# Replacements in an antibody Fv directed at the HIT-like protein jhp_0977

The target is the uncharacterized HIT-like protein jhp_0977 of Helicobacter pylori.

Target sequence: MNVFEKIIQGEIPCSKILENERFLSFYDINPKAKVHALVIPKQSIQDFNGITPELMAQMTSFIFEVVEKLGIKEKGYKLLTNVGKNAGQEVMHLHFHILSGDKH

Starting Fv, numbered sequentially along each chain: VH: QVQLVQSGAEVKKPGASVKVSCKASGYTSTRATVNWVRQAPGQGLEWMGEITVSTGFPYYDEKFQGRVTMTRDTSISTAYMELSRLRSDDTAVYYCARTVYVNGISRAYWGQGTTVTVSS VL: DIQMTQSPSFLSASVGDRVTITCRASQSVLIFLAWYQQKPEKAPKRLIYKAKRLESGVPSRFSGSGSGTEFTLTISSLQPEDFATYYCQQTINVPNTFGQGTKLEIK

All structures and binding outcomes here are computed predictions, and none comes from an assay.

## H:T55M/H:Y101S/L:L30E/L:N93S

In the starting Fv, H:Thr55 rests on Ser61, H:Tyr101 on Glu19, Asn20 and Glu21, L:Leu30 on Gln9, and L:Asn93 on Gln43 (H: and L: mark the heavy and light chains; target residues have no prefix). These replacements are expected to weaken the complex greatly, so the start remains the running best. No reliable pose emerges to show which is responsible.

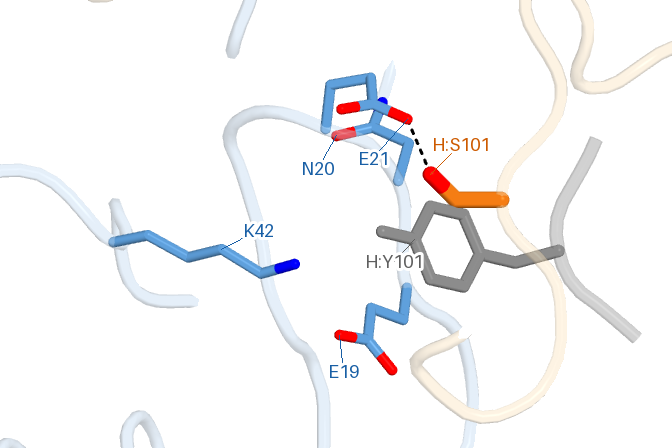
H:Y101S is shown with Glu19, Asn20 and Glu21, the old side chain in gray, the new in orange and target residues in blue. Throughout, dashed lines are the polar contacts of just the one model drawn; the discussion ignores those that don't recur across predictions.

## H:T55Q/L:F32Y

H:Thr55 contacts Ser61, while L:Phe32 lies against Ile8 and Lys42. As a variant of the running best, this mutant is a weaker predicted binder. Both positions keep their partners, and L:Tyr32 adds a hydrogen bond to the Ile8 backbone, so the contacts do not explain the loss.

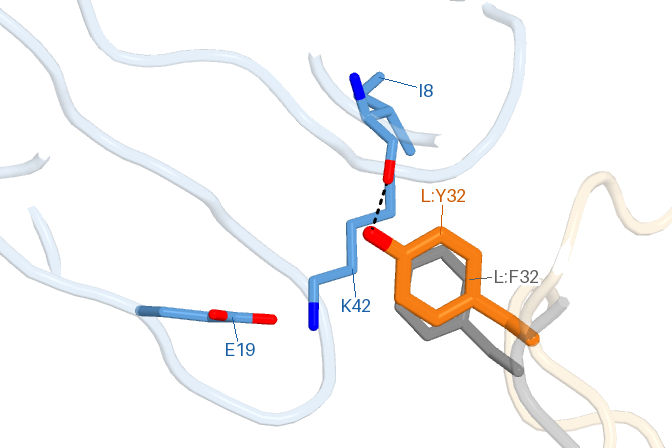
L:F32Y is shown with Ile8, Glu19 and Lys42.

## H:T52D/H:Y101F/L:F32T/L:V94T

H:Thr52 has no steady partner, H:Tyr101 covers Glu19 to Glu21, L:Phe32 meets Ile8 and Lys42, and L:Val94 grazes Arg22. Set against the running best, the mutant is modelled as roughly equivalent and is not kept. H:Phe101 preserves the packing, and a hydrogen bond from H:Asp52 to Ser61 may offset the contact that the smaller L:Thr32 gives up.

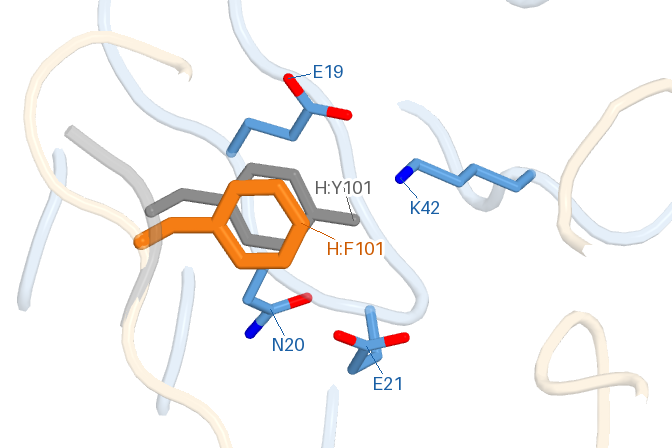
H:Y101F is shown with Glu19, Asn20 and Glu21.

## H:T55D/H:F57Y/H:Y101H/L:N96Y

H:Thr55 touches Ser61, H:Phe57 touches Ala57, H:Tyr101 spans Glu19 to Glu21, and L:Asn96 hydrogen-bonds to Arg22. The computed outcome for target engagement is a large loss. The Fv cannot be placed with confidence, leaving the cause unresolved.

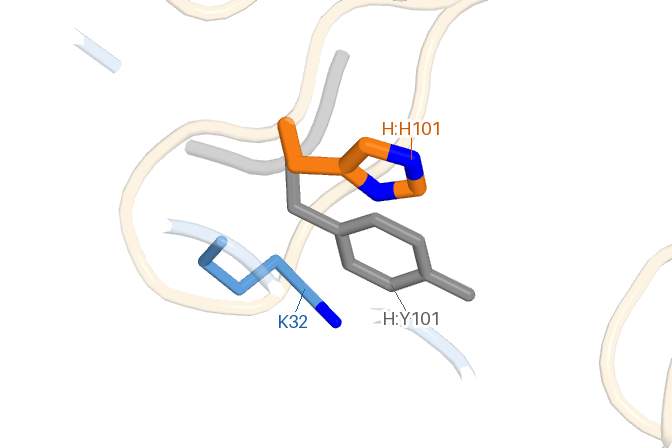
H:Y101H is shown with target Lys32, the old binder laid onto the new pose.

## H:R31W/H:F57I/L:I92S

H:Arg31 brushes Leu18 and Glu65, H:Phe57 sits on Ala57, and L:Ile92 lies against Lys42 and Gln43. With these replacements, the complex is predicted to form less readily. H:Trp31 reaches Leu18, Glu65, Glu68 and Lys69, and H:Ile57 meets Ser61 and Phe64. However, the pose shifts, light-chain packing on Gln9 disappears and L:Ser92 makes little contact, which may outweigh those gains.

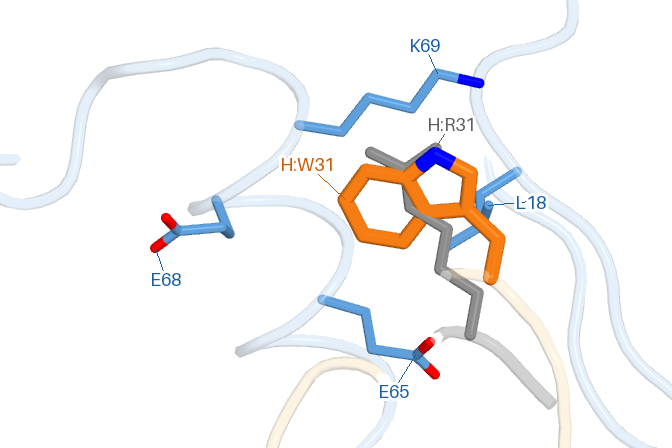
H:R31W is shown with Leu18, Glu65, Glu68 and Lys69.

## L:F32D/L:I92Y/L:V94D

L:Phe32 and L:Ile92 together cover Ile8, Lys42 and Gln43, and L:Val94 grazes Arg22. The replacements are expected to weaken the complex severely. No dependable pose results; adding aspartates near a glutamate-rich surface is one possible cause.

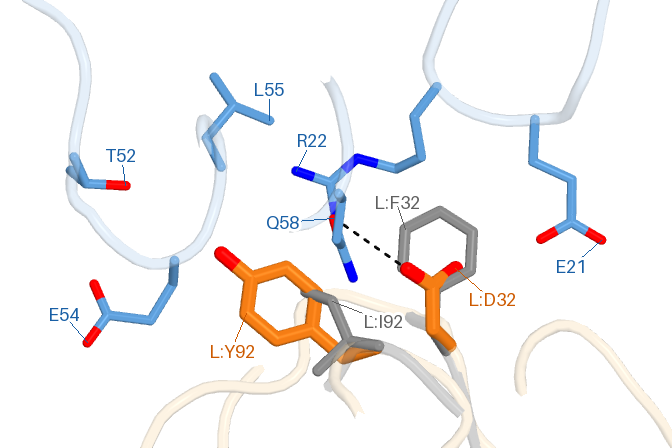
L:I92Y/L:F32D is shown with Glu21, Arg22, Glu54 and Gln58, the old binder laid onto the new pose.

## H:T99L/L:F32T/L:N93K/L:V94T

H:Thr99 and L:Val94 lightly touch Glu21 and Arg22, respectively; L:Phe32 contacts Ile8 and Lys42, and L:Asn93 contacts Gln43. As a variant of the running best, this is a far weaker predicted binder, with an uncertain pose. L:F32T/L:V94T is tolerated in an earlier combination, so suspicion falls on H:T99L or L:N93K.

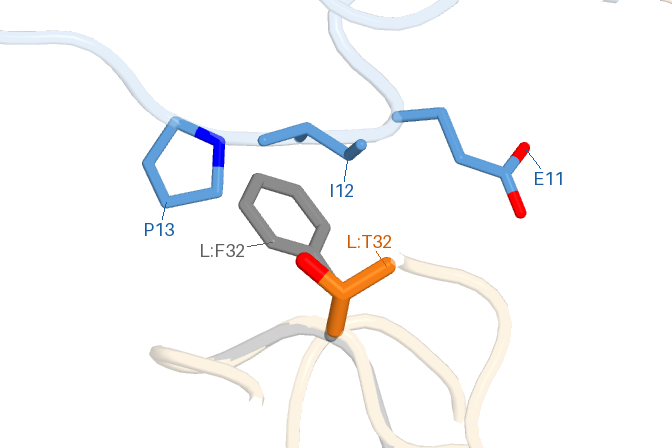
L:F32T is shown with Glu11, Ile12 and Pro13, the old binder laid onto the new pose.

## H:R31Q/L:I31N/L:F32D

H:Arg31 skims Leu18 and Glu65, L:Ile31 rests on Gln9, and L:Phe32 on Ile8 and Lys42. Set against the running best, the mutant is computed to bind far more weakly. Its placement is unreliable, but making adjacent hydrophobic light-chain residues polar plausibly removes useful packing.

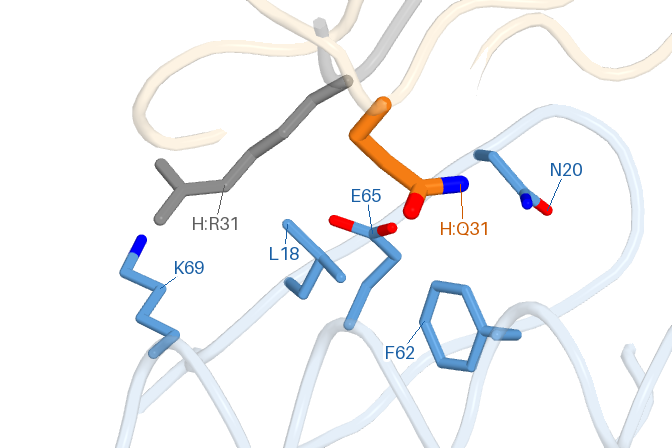
H:R31Q is shown with Leu18, Asn20 and Glu65.

## H:T99H/H:Y101W/L:N93Q

H:Thr99 just reaches Glu21, H:Tyr101 covers Glu19 to Glu21, and L:Asn93 lies against Gln43. The predicted outcome is an improvement, and the mutant becomes the running best. H:His99 and H:Trp101 hydrogen-bond to Glu21, and L:Gln93 to Gln43. Adding polar bonds while retaining packing probably helps, although no single replacement can be credited.

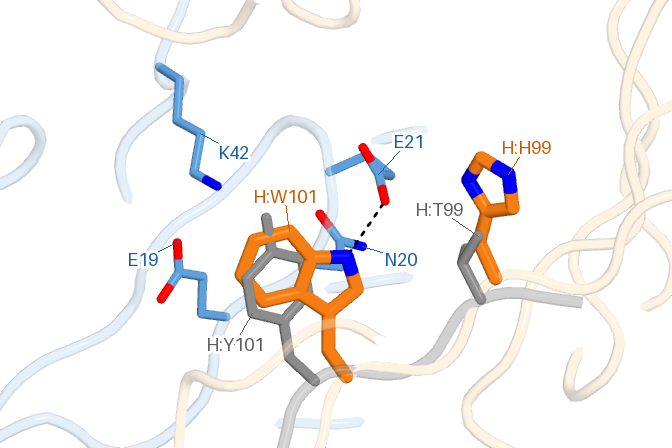
H:Y101W/H:T99H is shown with Glu19, Asn20 and Glu21.

## H:F57Y/H:H99L/L:Q93E/L:V94T

H:Phe57 now grazes Ala57 and Ser61, H:His99 bonds to Glu21, L:Gln93 bonds to Gln43, and L:Val94 rests on Arg22. After replacement, the complex is expected to form much less readily. No trustworthy pose is found, though leucine's inability to bond to Glu21 and the extra negative charge may both contribute.

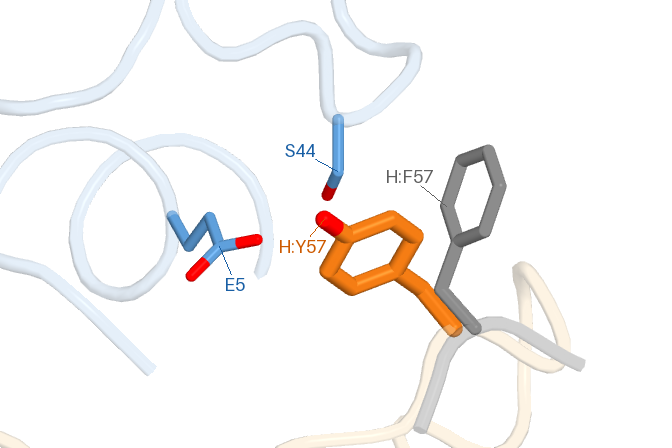
H:F57Y is shown with Glu5 and Ser44, the old binder laid onto the new pose.

## H:T55D/H:W101H/L:F32L/L:Q93K

H:Thr55 contacts Ser61, H:Trp101 covers Glu19 to Glu21, L:Phe32 meets Ile8 and Lys42, and L:Gln93 bonds to Gln43. These replacements are predicted to weaken the complex greatly. H:Asp55 gains a bond to Ser61, but H:His101 loses Glu19 and L:Leu32 loses Ile8. The hydrogen bonds from L:93 to Gln43 and H:His99 to Glu21 also vanish, and the losses may add up.

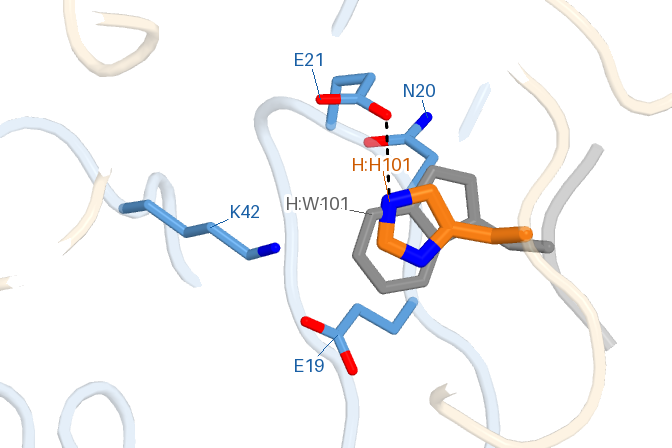
H:W101H is shown with Glu19, Asn20 and Glu21.

## H:F57N/L:I31Q

H:Phe57 lightly touches Ala57 and Ser61, and L:Ile31 sits on Gln9. Relative to the running best, this mutant is modelled as a far weaker binder. H:Asn57 and L:Gln31 bond to the backbones of Ala57 and Ile8, respectively, while H:His99 loses its Glu21 bond and L:Leu30 leaves Gln9. The new bonds may not repay the cost of stripping water from the amides.

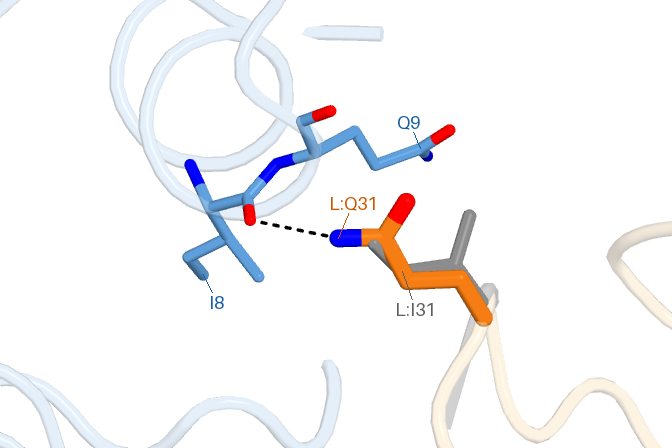
L:I31Q is shown with Ile8 and Gln9.

## H:S54G/L:F32L

H:Ser54 hydrogen-bonds to Glu65, and L:Phe32 contacts Ile8 and Lys42. Set against the running best, the mutant is a stronger predicted binder and is carried forward. H:Gly54 has no steady partner, L:Leu32 keeps only Lys42, and L:Leu30 gains Glu5. The light-chain loop may settle more favorably, but the contacts explain little of the gain.

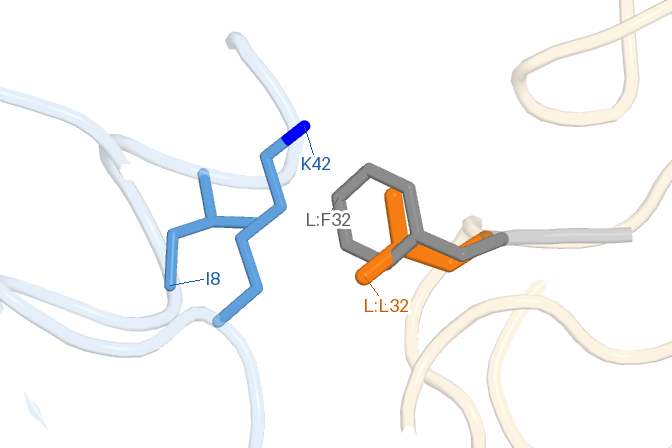
L:F32L is shown with Ile8 and Lys42.

## H:T52D/H:W101F

H:Thr52 brushes Gln58, while H:Trp101 covers Glu19 to Glu21 and bonds to the latter. The computed outcome for engagement is a loss. H:Asp52 rests on Gln58, and H:Phe101 keeps the packing but cannot donate a hydrogen bond. This may explain why phenylalanine seems tolerated in place of tyrosine, which lacks the Glu21 bond anyway.

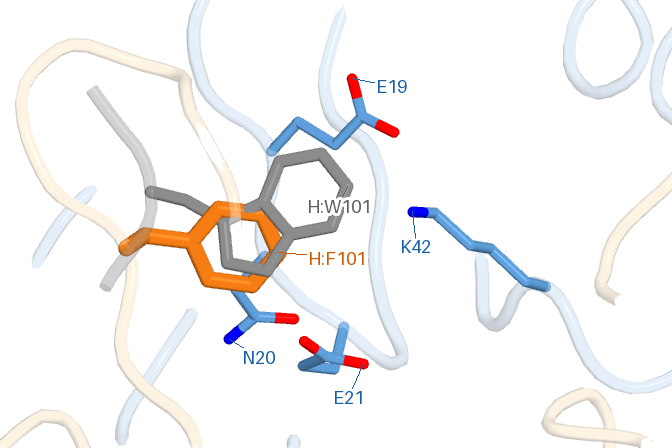
H:W101F is shown with Glu19, Asn20 and Glu21.

## H:V34N/H:V53I/H:A108V/L:N96P

H:Val34, H:Val53 and H:Ala108 make no lasting target contact, whereas L:Asn96 bonds to Arg22. With these replacements, the complex is expected to form slightly more readily, giving a new running best. L:Pro96 merely grazes Arg22 and the others still lack partners, so direct contacts do not account for the small gain.

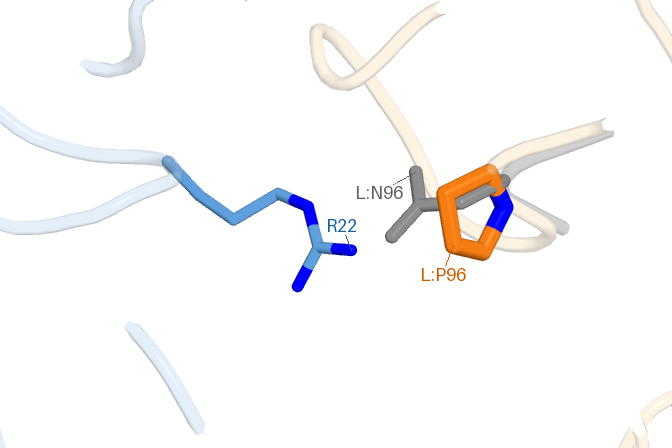
L:N96P is shown with Arg22.

## L:L30I/L:V94L

L:Leu30 lies along helical Glu5, Ile8 and Gln9, and L:Val94 skims Arg22 and Gln58. The pair is predicted to weaken the complex. L:Ile30 keeps the same partners and L:Leu94 presses against Arg22, but H:Tyr59 loses its packing with Gln58, suggesting a subtly disturbed fit.

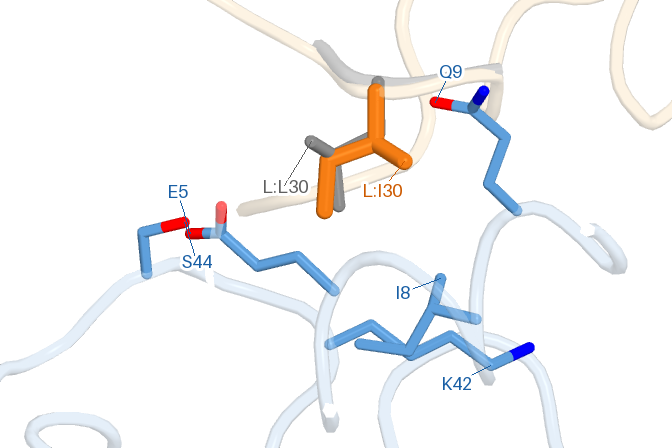
L:L30I is shown with Glu5, Ile8 and Gln9.

## H:W101H/L:V29I

H:Trp101 spans Glu19 to Glu21, and L:Val29 has no steady partner. As a variant of the running best, this mutant is computed to bind about equally well and is not adopted. Here H:His101 retains both the packing and the Glu21 bond, suggesting that histidine alone does not explain the large losses of earlier mutants containing it.

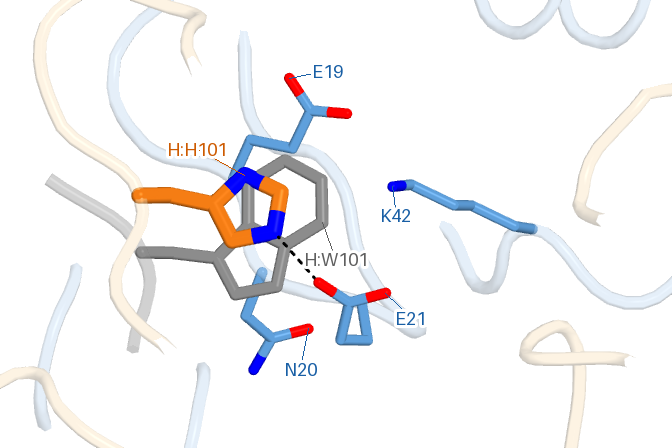
H:W101H is shown with Glu19, Asn20, Glu21 and Lys42.

## L:L30Y/L:L32G

L:Leu30 contacts Glu5, Ile8 and Gln9, and L:Leu32 contacts Lys42. Set against the running best, the mutant is a weaker predicted binder. L:Tyr30 bonds to Glu5 and Ser44 but leaves Ile8, L:Gly32 has no stable contact, and H:Phe57 loses Ala57. The lost packing probably outweighs the added hydrogen bonds.

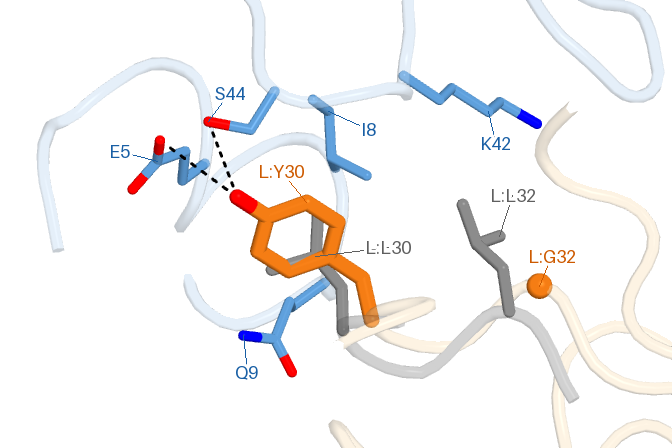
L:L30Y/L:L32G is shown with Glu5, Ile8, Gln9, Lys42 and Ser44.

## The final design and what the predictions favor

The best design overall carries H:V34N/H:V53I/H:S54G/H:T99H/H:Y101W/H:A108V and L:F32L/L:N93Q/L:N96P. It is predicted to bind far better than the start, with a confidently modelled interface.

Final Fv: VH: QVQLVQSGAEVKKPGASVKVSCKASGYTSTRATNNWVRQAPGQGLEWMGEITIGTGFPYYDEKFQGRVTMTRDTSISTAYMELSRLRSDDTAVYYCARHVWVNGISRVYWGQGTTVTVSS VL: DIQMTQSPSFLSASVGDRVTITCRASQSVLILLAWYQQKPEKAPKRLIYKAKRLESGVPSRFSGSGSGTEFTLTISSLQPEDFATYYCQQTIQVPPTFGQGTKLEIK

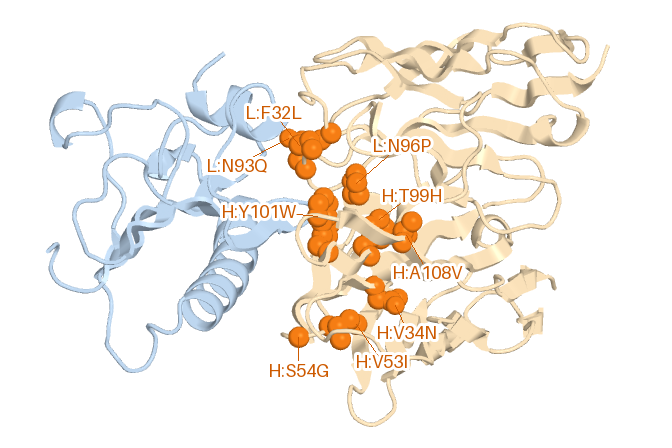
The final complex shows the target in pale blue, the binder in pale orange and side chains differing from the start as orange spheres.

The predictions favor a ring at H:101 that covers Glu19 to Glu21 and donates a hydrogen bond to Glu21: tryptophan or, in the final background, histidine. Against Lys42 and Gln43 they favor aliphatic L:Leu32 and L:Ile92, with the neutral amide of L:Gln93 bonding to Gln43. Hydrophobic L:Leu30 and L:Ile31 cover the helix bearing Gln9, while aromatic H:Phe57 and H:Tyr59 meet Ala57 and Gln58. Salt bridges join H:Glu50 to Arg22 and L:Lys50 to Glu19, although no mutant tests these or H:Tyr59.

The predictions disfavor added acidic residues, which appear in no improved mutant, and polar replacements at H:57, L:30, L:31 or L:92, even when new hydrogen bonds form. Because every mutant combines replacements, these preferences remain inferences.